# Mutational analysis of a nanobody designed against Pseudomonas FliT

The nanobody covered a largely helical surface of the Pseudomonas flagellar protein FliT, where acidic side chains lay among a few basic and hydrophobic ones. All effects on binding described here, like the structures themselves, were computed by structure prediction and not measured at the bench.

Target sequence: MSLAIQRIDEAREAMATALDNQDWDAIGPLDIACRLYIDEAMQEQPRNDYALRLSLEELLSFYGKLIYASRMQRNELAKKATRVKRSQKAANVYKLFG

Starting nanobody: QVQLVESGGGMVQPGGSLRLSCAASGFTFSSYRMSWVRRAPGKGPEWVSTIRAATGYTDYADSVKGRFTISRDNAKNTLYLQMNSLKPEDTALYYCAKGASEDLSKSGYWGQGTQVTVSS

Computed backbone of the complex, before any changes:
Amino acid sequence: MSLAIQRIDEAREAMATALDNQDWDAIGPLDIACRLYIDEAMQEQPRNDYALRLSLEELLSFYGKLIYASRMQRNELAKKATRVKRSQKAANVYKLFG
Amino acid sequence: QVQLVESGGGMVQPGGSLRLSCAASGFTFSSYRMSWVRRAPGKGPEWVSTIRAATGYTDYADSVKGRFTISRDNAKNTLYLQMNSLKPEDTALYYCAKGASEDLSKSGYWGQGTQVTVSS
């Protein structure tokens, strides 16, 4: 098994763990590392195209999940910010009576 | 919290069949390779089989090829092992493992195991 292909699989699963833990800060560096491992795997001689294709297919499937999760996270932050603004507005209005 | 719960073990005569199940929770099951690992009495762990996440590609230890079939149902978060033509040497505690490879040092979580006993 190619070391680069093994590292692609490990990076994908590390990103999946980061996502499960809501550790968004960890995902960026892992994504960068994963892209470098793909470049390394593409340059290997001999190259195991079958194994690389399998790893890339699973990586692409994971990025679909990551994009979906990113959209859900952004929507929840927007909802939370709206609730905070409404709470602060009520508190600010109440202060005008005091 | 990751949980892996194996079931389906039991006693069976040589040549018999069993189907093991592993119920997974606490993680995004469909994102991980999953494996079966077994530990025979008095021996260290032995990798049995792995199934990849999205592609469903399967791989097997030589000792079980043609007799065992790994499968998964990502909608039910369940991993399966169909064991046919069982032999006494298949007697072991069978574990479900998250994050698969023949390199057992890379597996992060194992369940508690389900006992399979093959005897006359």
């Amino acid at each position: 098994m190619s070391l680069a292909i093994q590292r692609i699989d490990e990076a994908r699963e590390a990103m999946a763990t980061a996502l499960d833990n809501q550790d968004w800060d960890a995902i960026g560096p892992l994504d960068i590392a994963c892209r470098l491992y793909i470049d390394e795997a593409m340059q290997e001689q001999p190259r195991n195209d079958y194994a690389l294709r399998l790893s890339l297919e699973e990586l692409l499937s994971f990025y679909g999940k990551l994009i979906y999760a990113s959209r859900m996270q952004r929507n929840e932050l927007a909802k939370k910010a709206t609730r905070v603004k409404r709470s602060q507005k009520a508190a600010n209005v109440y202060k005008l009576f005091g | 919290q990751v949980q892996l719960v194996e079931s389906g073990g039991g006693m069976v005569q040589p040549g018999g069949s069993l189907r093991l199940s592993c119920a997974a929770s606490g993680f995004t099951f469909s994102s991980y390779r999953m494996s079966w690992v077994r530990r025979a009495p008095g021996k260290g762990p032995e990798w049995v089989s792995t199934i990849r996440a999205a592609t469903g590609y399967t791989d097997y230890a030589d000792s079980v090829k043609g007799r065992f079939t790994i499968s998964r149902d990502n909608a039910k978060n369940t991993l399966y092992l169909q064991m046919n033509s069982l032999k006494p040497e298949d007697t072991a505690l069978y574990y479900c493992a998250k994050g698969a490879s023949e390199d057992l040092s890379k597996s992060g979580y194992w369940g508690q195991g389900t006992q399979v006993t093959v005897s006359s």

Residues were numbered sequentially along each chain, without an antibody numbering scheme. In the starting CDR1, Thr28 and Tyr32 hydrogen-bonded to target Asp20, while Arg33 formed salt bridges with target Asp9 and Glu13. In CDR2, Arg52 paired with target Asp9 and Glu58. Each mutant was built on, and compared with, the best design so far, termed the reference.

## 1. S31Y, A53H and E102S

Together, S31Y, A53H and E102S increased predicted affinity, and this mutant became the reference. Binder Ser31 had hydrogen-bonded to target Lys65, whereas Tyr31 lay against target Ala16, Leu19, Phe62 and Lys65. Binder Ser30 also lost its bonds to that lysine. In CDR2, His53 exchanged a backbone hydrogen bond to target Glu58 for packing against target Arg12 and Glu58, while CDR3 position 102 remained without stable contacts. Added nonpolar burial plausibly helped, although no mutation was isolated.

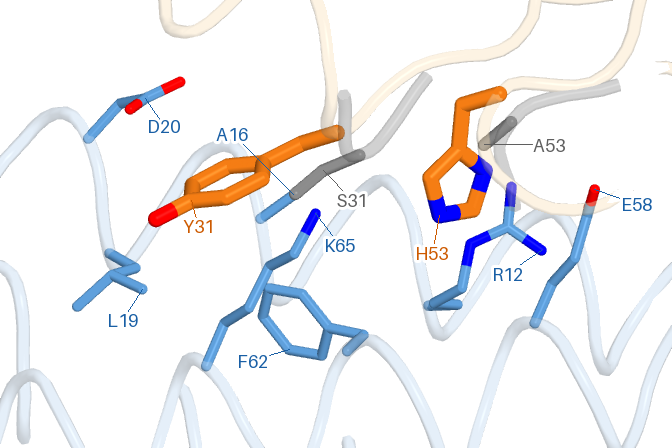
S31Y and A53H near target Arg12, Ala16, Glu58, Phe62 and Lys65, with old side chains gray, new ones orange and target residues blue. The close-ups each come from a single predicted structure, whose polar contacts are dashed; the discussion ignores those that don't recur across predictions.

## 2. Y31E

Predicted affinity decreased with Y31E. The glutamate formed a salt bridge with target Lys65 but gave up the ring's contacts with target Ala16, Leu19 and Phe62, and binder Tyr32 lost some hydrogen bonding. Covering this hydrophobic patch was apparently worth more than pairing with the charge at its edge.

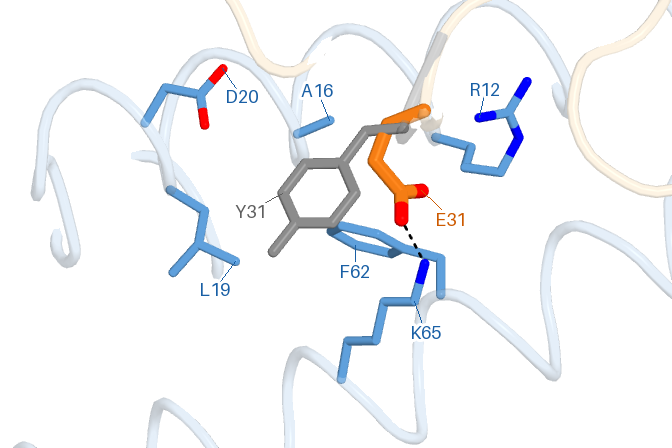
Y31E beside target Ala16, Leu19, Phe62 and Lys65.

## 3. T28Y

T28Y caused a large decrease in predicted affinity. Binder Thr28 had hydrogen-bonded to target Asp20 through its backbone and side chain. The mutant could not be placed reliably, so its contacts were unknown, but tyrosine may have been too long to preserve that arrangement.

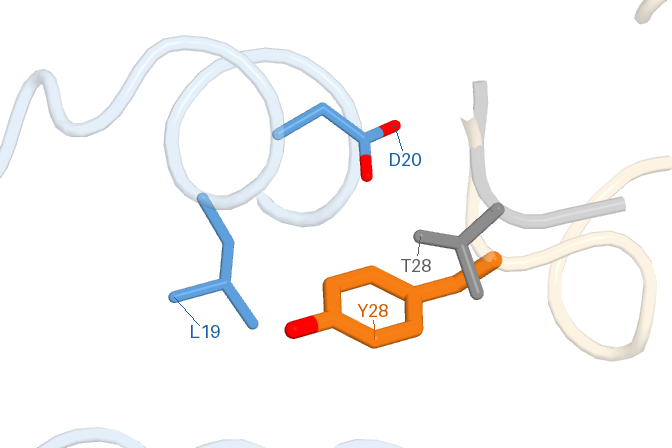
T28Y with target Leu19 and Asp20.

## 4. R52T, H53R and G56H

With R52T, H53R and G56H in CDR2, predicted affinity decreased sharply, and no dependable binding geometry emerged. The mutations removed the arginine that bridged target Asp9 and Glu58, put a positive charge where histidine had met target Arg12, and enlarged a peripheral glycine. Any of these could have contributed.

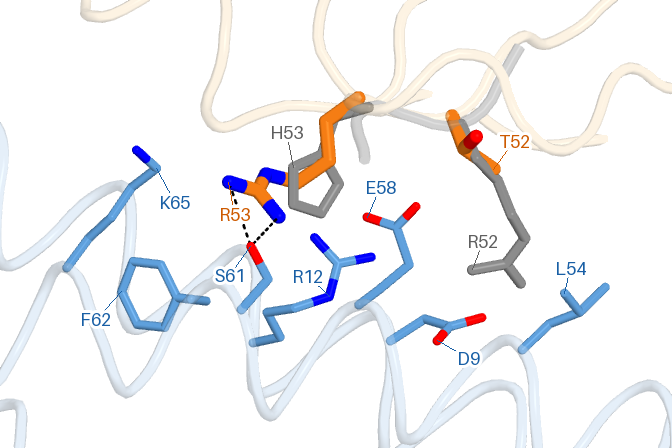
H53R and R52T among target Asp9, Arg12, Leu54 and Glu58.

## 5. S30M, Y32N and G56P

The combination of S30M, Y32N and G56P decreased predicted affinity. Binder Tyr32 had rested on target Glu13 and Ala16 and hydrogen-bonded along that helix, but Asn32 only grazed it. Binder Met30 and Pro56 found no lasting partners, and Tyr31 lost part of its packing. Loss of the ring at position 32 was a likely, though unisolated, cause.

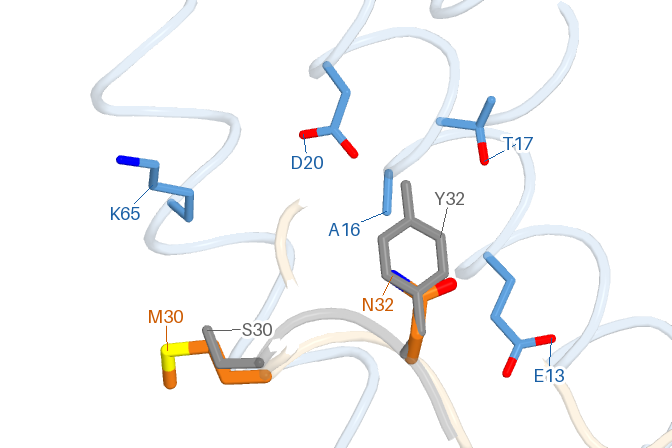
Y32N and S30M with target Glu13, Ala16, Thr17, Asp20 and Lys65.

## 6. A54Y

A54Y left predicted affinity essentially unchanged and was not retained. Binder Tyr54 kept alanine's contacts with target Glu58 and also reached target Glu57 and Ser61. Extra contact with this polar surface seemed to offer little.

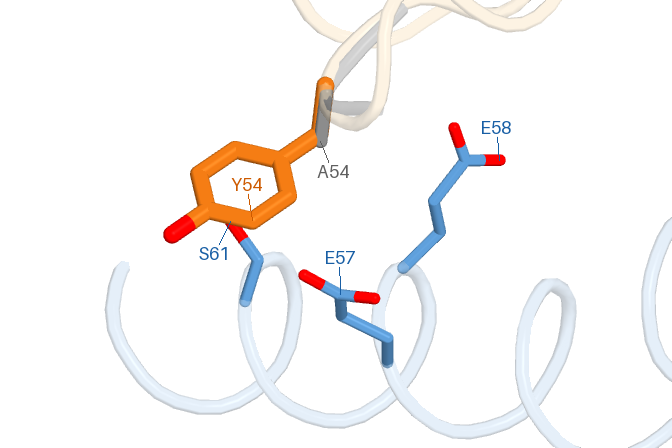
A54Y beside target Glu57, Glu58 and Ser61.

## 7. T28Y, T55V and G99R

The mutant carrying T28Y, T55V and G99R showed a steep decrease in predicted affinity, and its position on FliT was uncertain. The replaced threonines had hydrogen-bonded to target Asp20 and Glu58, respectively, while CDR3 Gly99 had skimmed target Glu13. Since T28Y alone had been very damaging, the other mutations could not be judged.

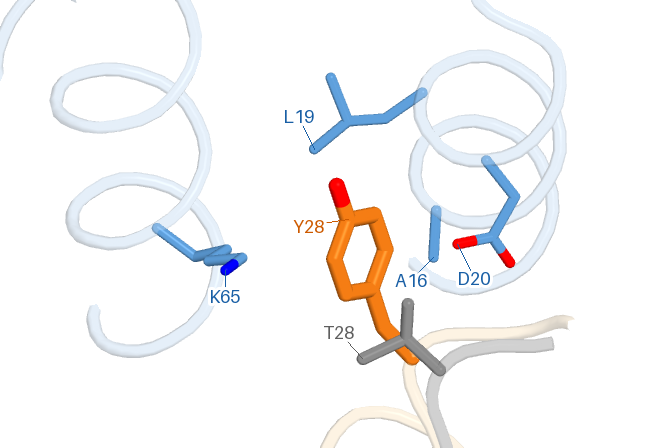
T28Y near target Ala16, Leu19, Asp20 and Lys65.

## 8. F27P

After F27P in CDR1, predicted affinity decreased. Proline made fuller contact with target Asp20 than phenylalanine had, and binder Thr28 gained contacts, but binder Tyr31 lost its packing against target Ala16 and Leu19. Proline may have reshaped the loop at the expense of the hydrophobic patch.

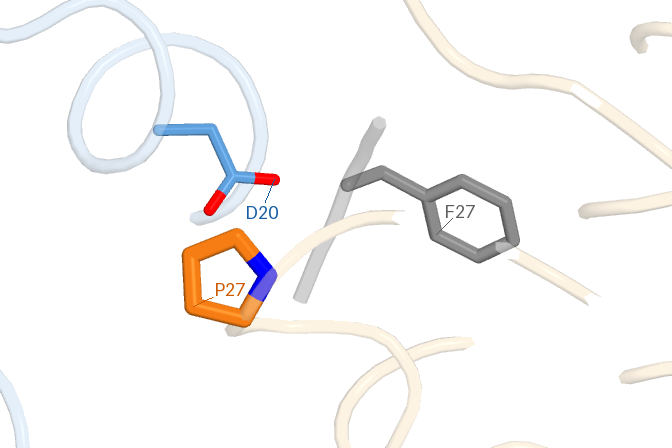
F27P near target Asp20, with the old binder superimposed on the new pose.

## 9. F27Y, Y31R and R33D

Introducing F27Y, Y31R and R33D greatly decreased predicted affinity and left no trustworthy model of the complex. Binder position 27 had been marginal to the interface, but position 31 lost its well-packed ring. At binder position 33, an acid replaced the partner of target Asp9 and Glu13, plausibly turning attraction into repulsion.

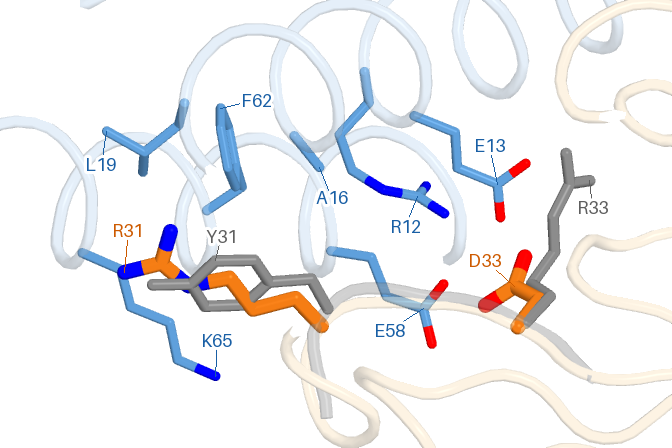
R33D and Y31R near target Arg12, Glu13, Phe62 and Lys65, with the mutant superimposed on the earlier pose.

## 10. Y31F, Y32F and G56T

A large decrease in predicted affinity followed Y31F, Y32F and G56T. Both CDR1 rings lost their hydroxyls, and a branched side chain replaced the binder glycine near target Glu58. With no reliable placement of the mutant, contacts could not identify the cause.

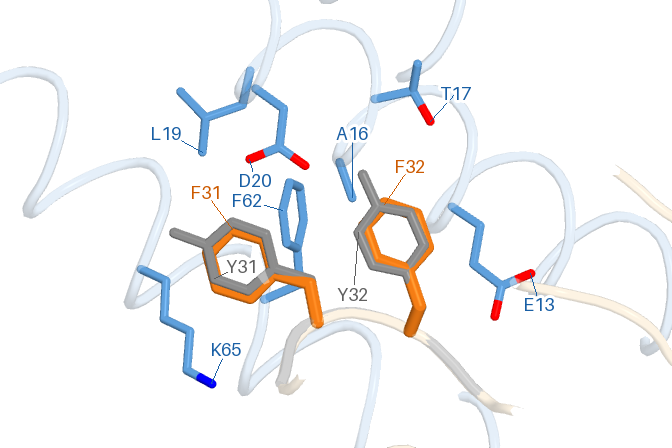
Y31F and Y32F near target Ala16, Thr17, Asp20 and Phe62, with the mutant superimposed on the earlier pose.

## 11. S30Y, H53N and G99N

S30Y, H53N and G99N jointly decreased predicted affinity. Binder Tyr30 and Asn99 settled against target Lys65 and Glu13, respectively, where contact had been minimal. However, binder Asn53 traded histidine's packing for a backbone hydrogen bond to target Glu58, and binder Tyr32 lost a bond to target Thr17. Either the losses dominated or the new contacts were themselves unfavorable.

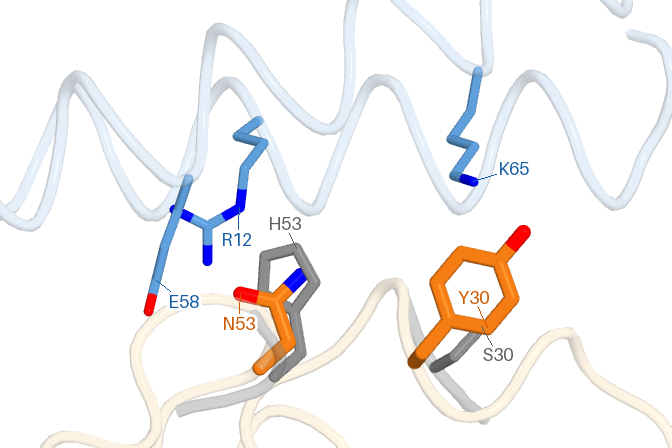
H53N and S30Y with target Arg12, Glu58 and Lys65.

## 12. Y32F

On its own, Y32F increased predicted affinity and was carried forward. Binder Phe32 gave up hydrogen bonds to target Ala16, Thr17 and Asp20 and lay against target Glu13, Ala16 and Thr17, while binder Tyr31 lost contact with target Leu19. A buried hydroxyl must shed water, and its bonds here may not have repaid that cost. Y32F alone was thus unlikely to explain mutant 10.

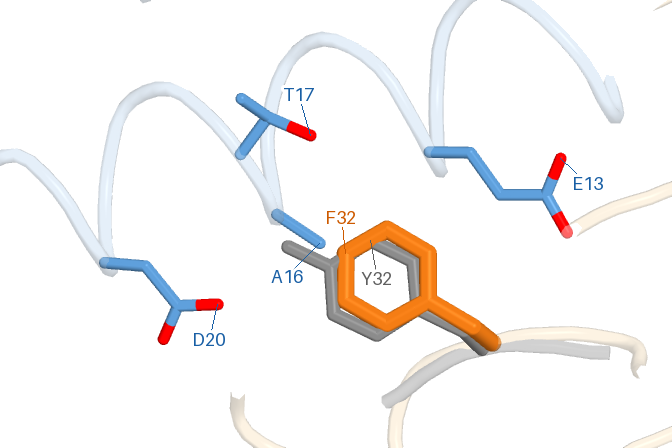
Y32F beside target Glu13, Ala16, Thr17 and Asp20.

## 13. H53L

Predicted affinity increased with H53L, which joined the reference. Leucine kept the packing against target Arg12 and Glu58 but lacked the hydrogen bond that histidine made to that arginine in the preceding reference. Binder Ala54 and Thr55 also lost contacts. A nonpolar side chain probably better suited the aliphatic stems of these charged target residues.

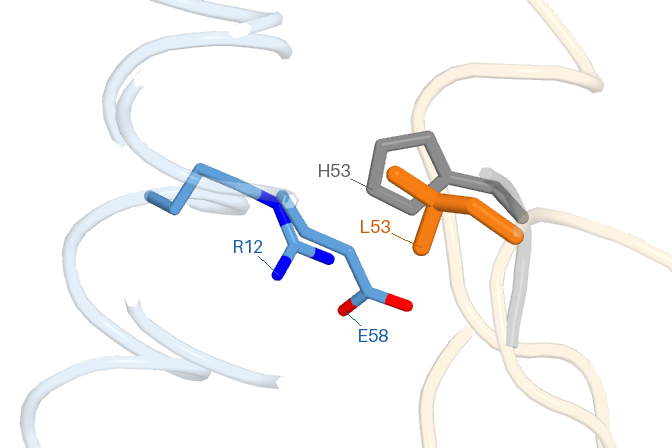
H53L with target Arg12 and Glu58.

## 14. L53R

L53R strongly decreased predicted affinity. The new arginine still lay against target Glu58 and hydrogen-bonded to its backbone, but packing against target Arg12 gave way to a close approach of positive charges. Repulsion was a likely explanation.

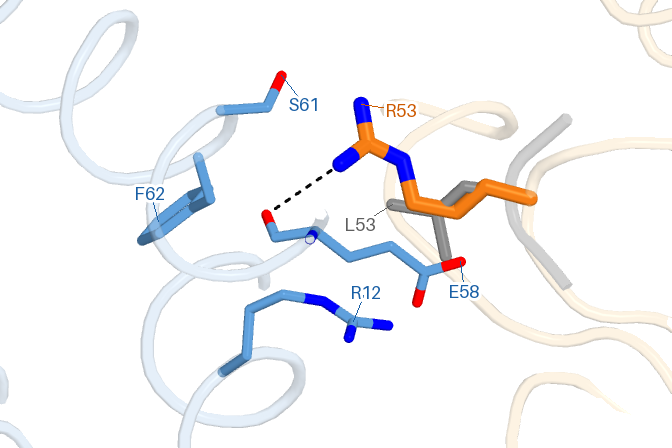
L53R among target Arg12, Glu58, Ser61 and Phe62.

## 15. L53Y

For L53Y, the decrease in predicted affinity was large. Tyrosine preserved the packing against target Arg12 and Glu58, added hydrogen bonds to the backbone of target Glu58 and Phe62, and restored neighboring CDR2 contacts. The contacts did not explain this outcome.

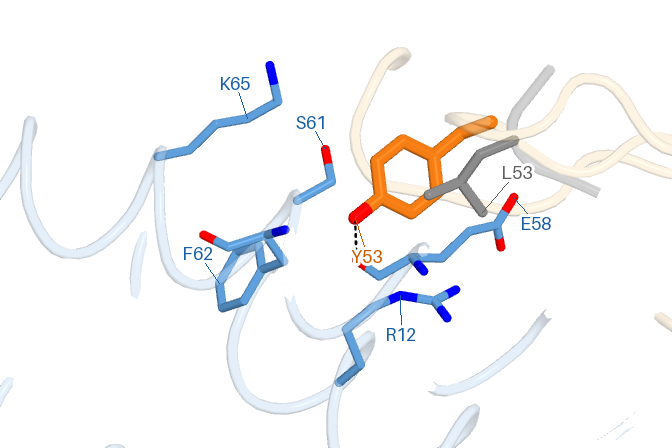
L53Y near target Arg12, Glu58, Phe62 and Lys65.

## 16. F32Y, L53A and A100V

Combining F32Y, L53A and A100V decreased predicted affinity substantially. Binder Tyr32 recovered its hydrogen bonds, but binder Ala53 offered only a backbone bond to target Glu58, which also lost its salt bridge with binder Arg52. CDR3 position 100 made no persistent contact before or after. Reversing two favorable positions probably accounted for the result.

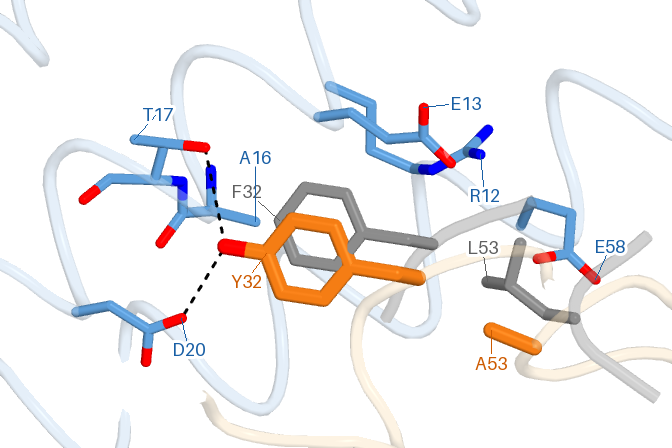
F32Y and L53A with target Arg12, Ala16, Thr17, Asp20 and Glu58.

## 17. G99N

G99N alone produced a large decrease in predicted affinity. Asparagine pressed against target Glu13, which glycine had only brushed, and binder Arg33 lost its packing against target Asp9. A side chain here may have crowded that arginine's salt bridges or strained CDR3, although the contact changes were modest for such an effect.

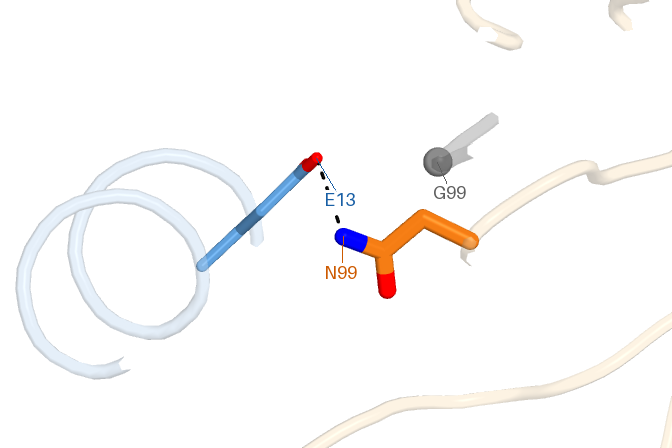
G99N beside target Glu13.

## 18. Y31F, F32Y and L53A

When Y31F, F32Y and L53A were combined, predicted affinity decreased sharply. Binder Phe31 covered the same patch as tyrosine, plus target Leu19, but lacked its backbone hydrogen bond to target Arg12. As in mutant 16, binder Tyr32 regained polar contacts and Ala53 lost leucine's packing, so the decrease could not be assigned to Y31F.

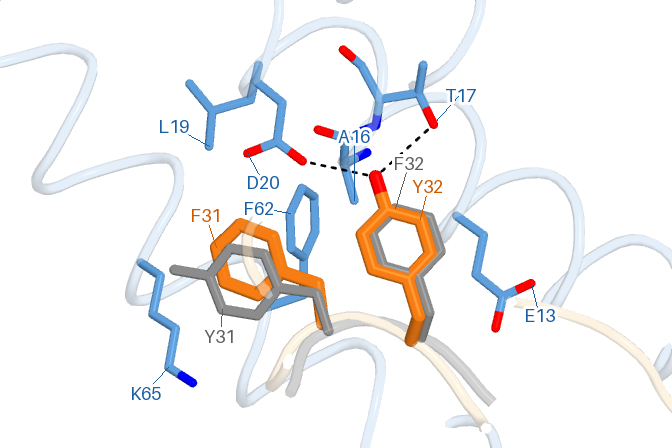
Y31F and F32Y near target Ala16, Leu19, Asp20 and Phe62.

## 19. T28H

T28H decreased predicted affinity. Histidine maintained backbone and side-chain hydrogen bonding to target Asp20 and added packing against it, so the contacts gave no clear reason. Taken with T28Y, the result suggested a preference for a small side chain.

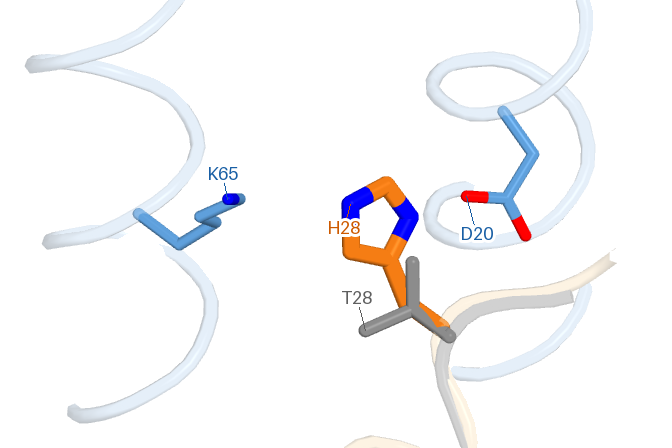
T28H with target Asp20 and Lys65.

## The resulting design and the preferences of FliT

The best design was mutant 13, which carried S31Y, Y32F, A53L and E102S relative to the start and had a far higher predicted affinity, with a confidently modelled interface.

Final nanobody: QVQLVESGGGMVQPGGSLRLSCAASGFTFSYFRMSWVRRAPGKGPEWVSTIRLATGYTDYADSVKGRFTISRDNAKNTLYLQMNSLKPEDTALYYCAKGASSDLSKSGYWGQGTQVTVSS

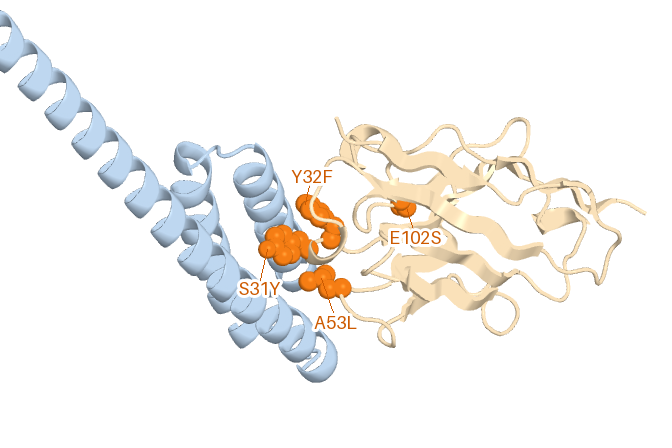
The final complex, with the target pale blue, the binder pale orange and side chains differing from the start as orange spheres.

The predictions favored an interface carried by CDR1 and CDR2. Its packing came from an aromatic ring at binder position 31 over target Ala16, Phe62 and Lys65, phenylalanine at 32 against target Glu13, Ala16 and Thr17, and a medium-sized aliphatic residue, leucine, at 53 against target Arg12 and Glu58. Around these, the binder's small, polar Thr28 hydrogen-bonded to target Asp20, and binder Arg33 and Arg52 paired with target Asp9, Glu13 and Glu58, although neither arginine was mutated alone.

The predictions disfavored proline at binder position 27, bulky rings at 28, glutamate at 31, arginine or tyrosine at 53, and asparagine in place of Gly99. Added hydrogen bonds and salt bridges did not reliably increase predicted affinity. Even on this highly charged surface, the models preferred nonpolar side chains of fitting size, set among the existing polar contacts.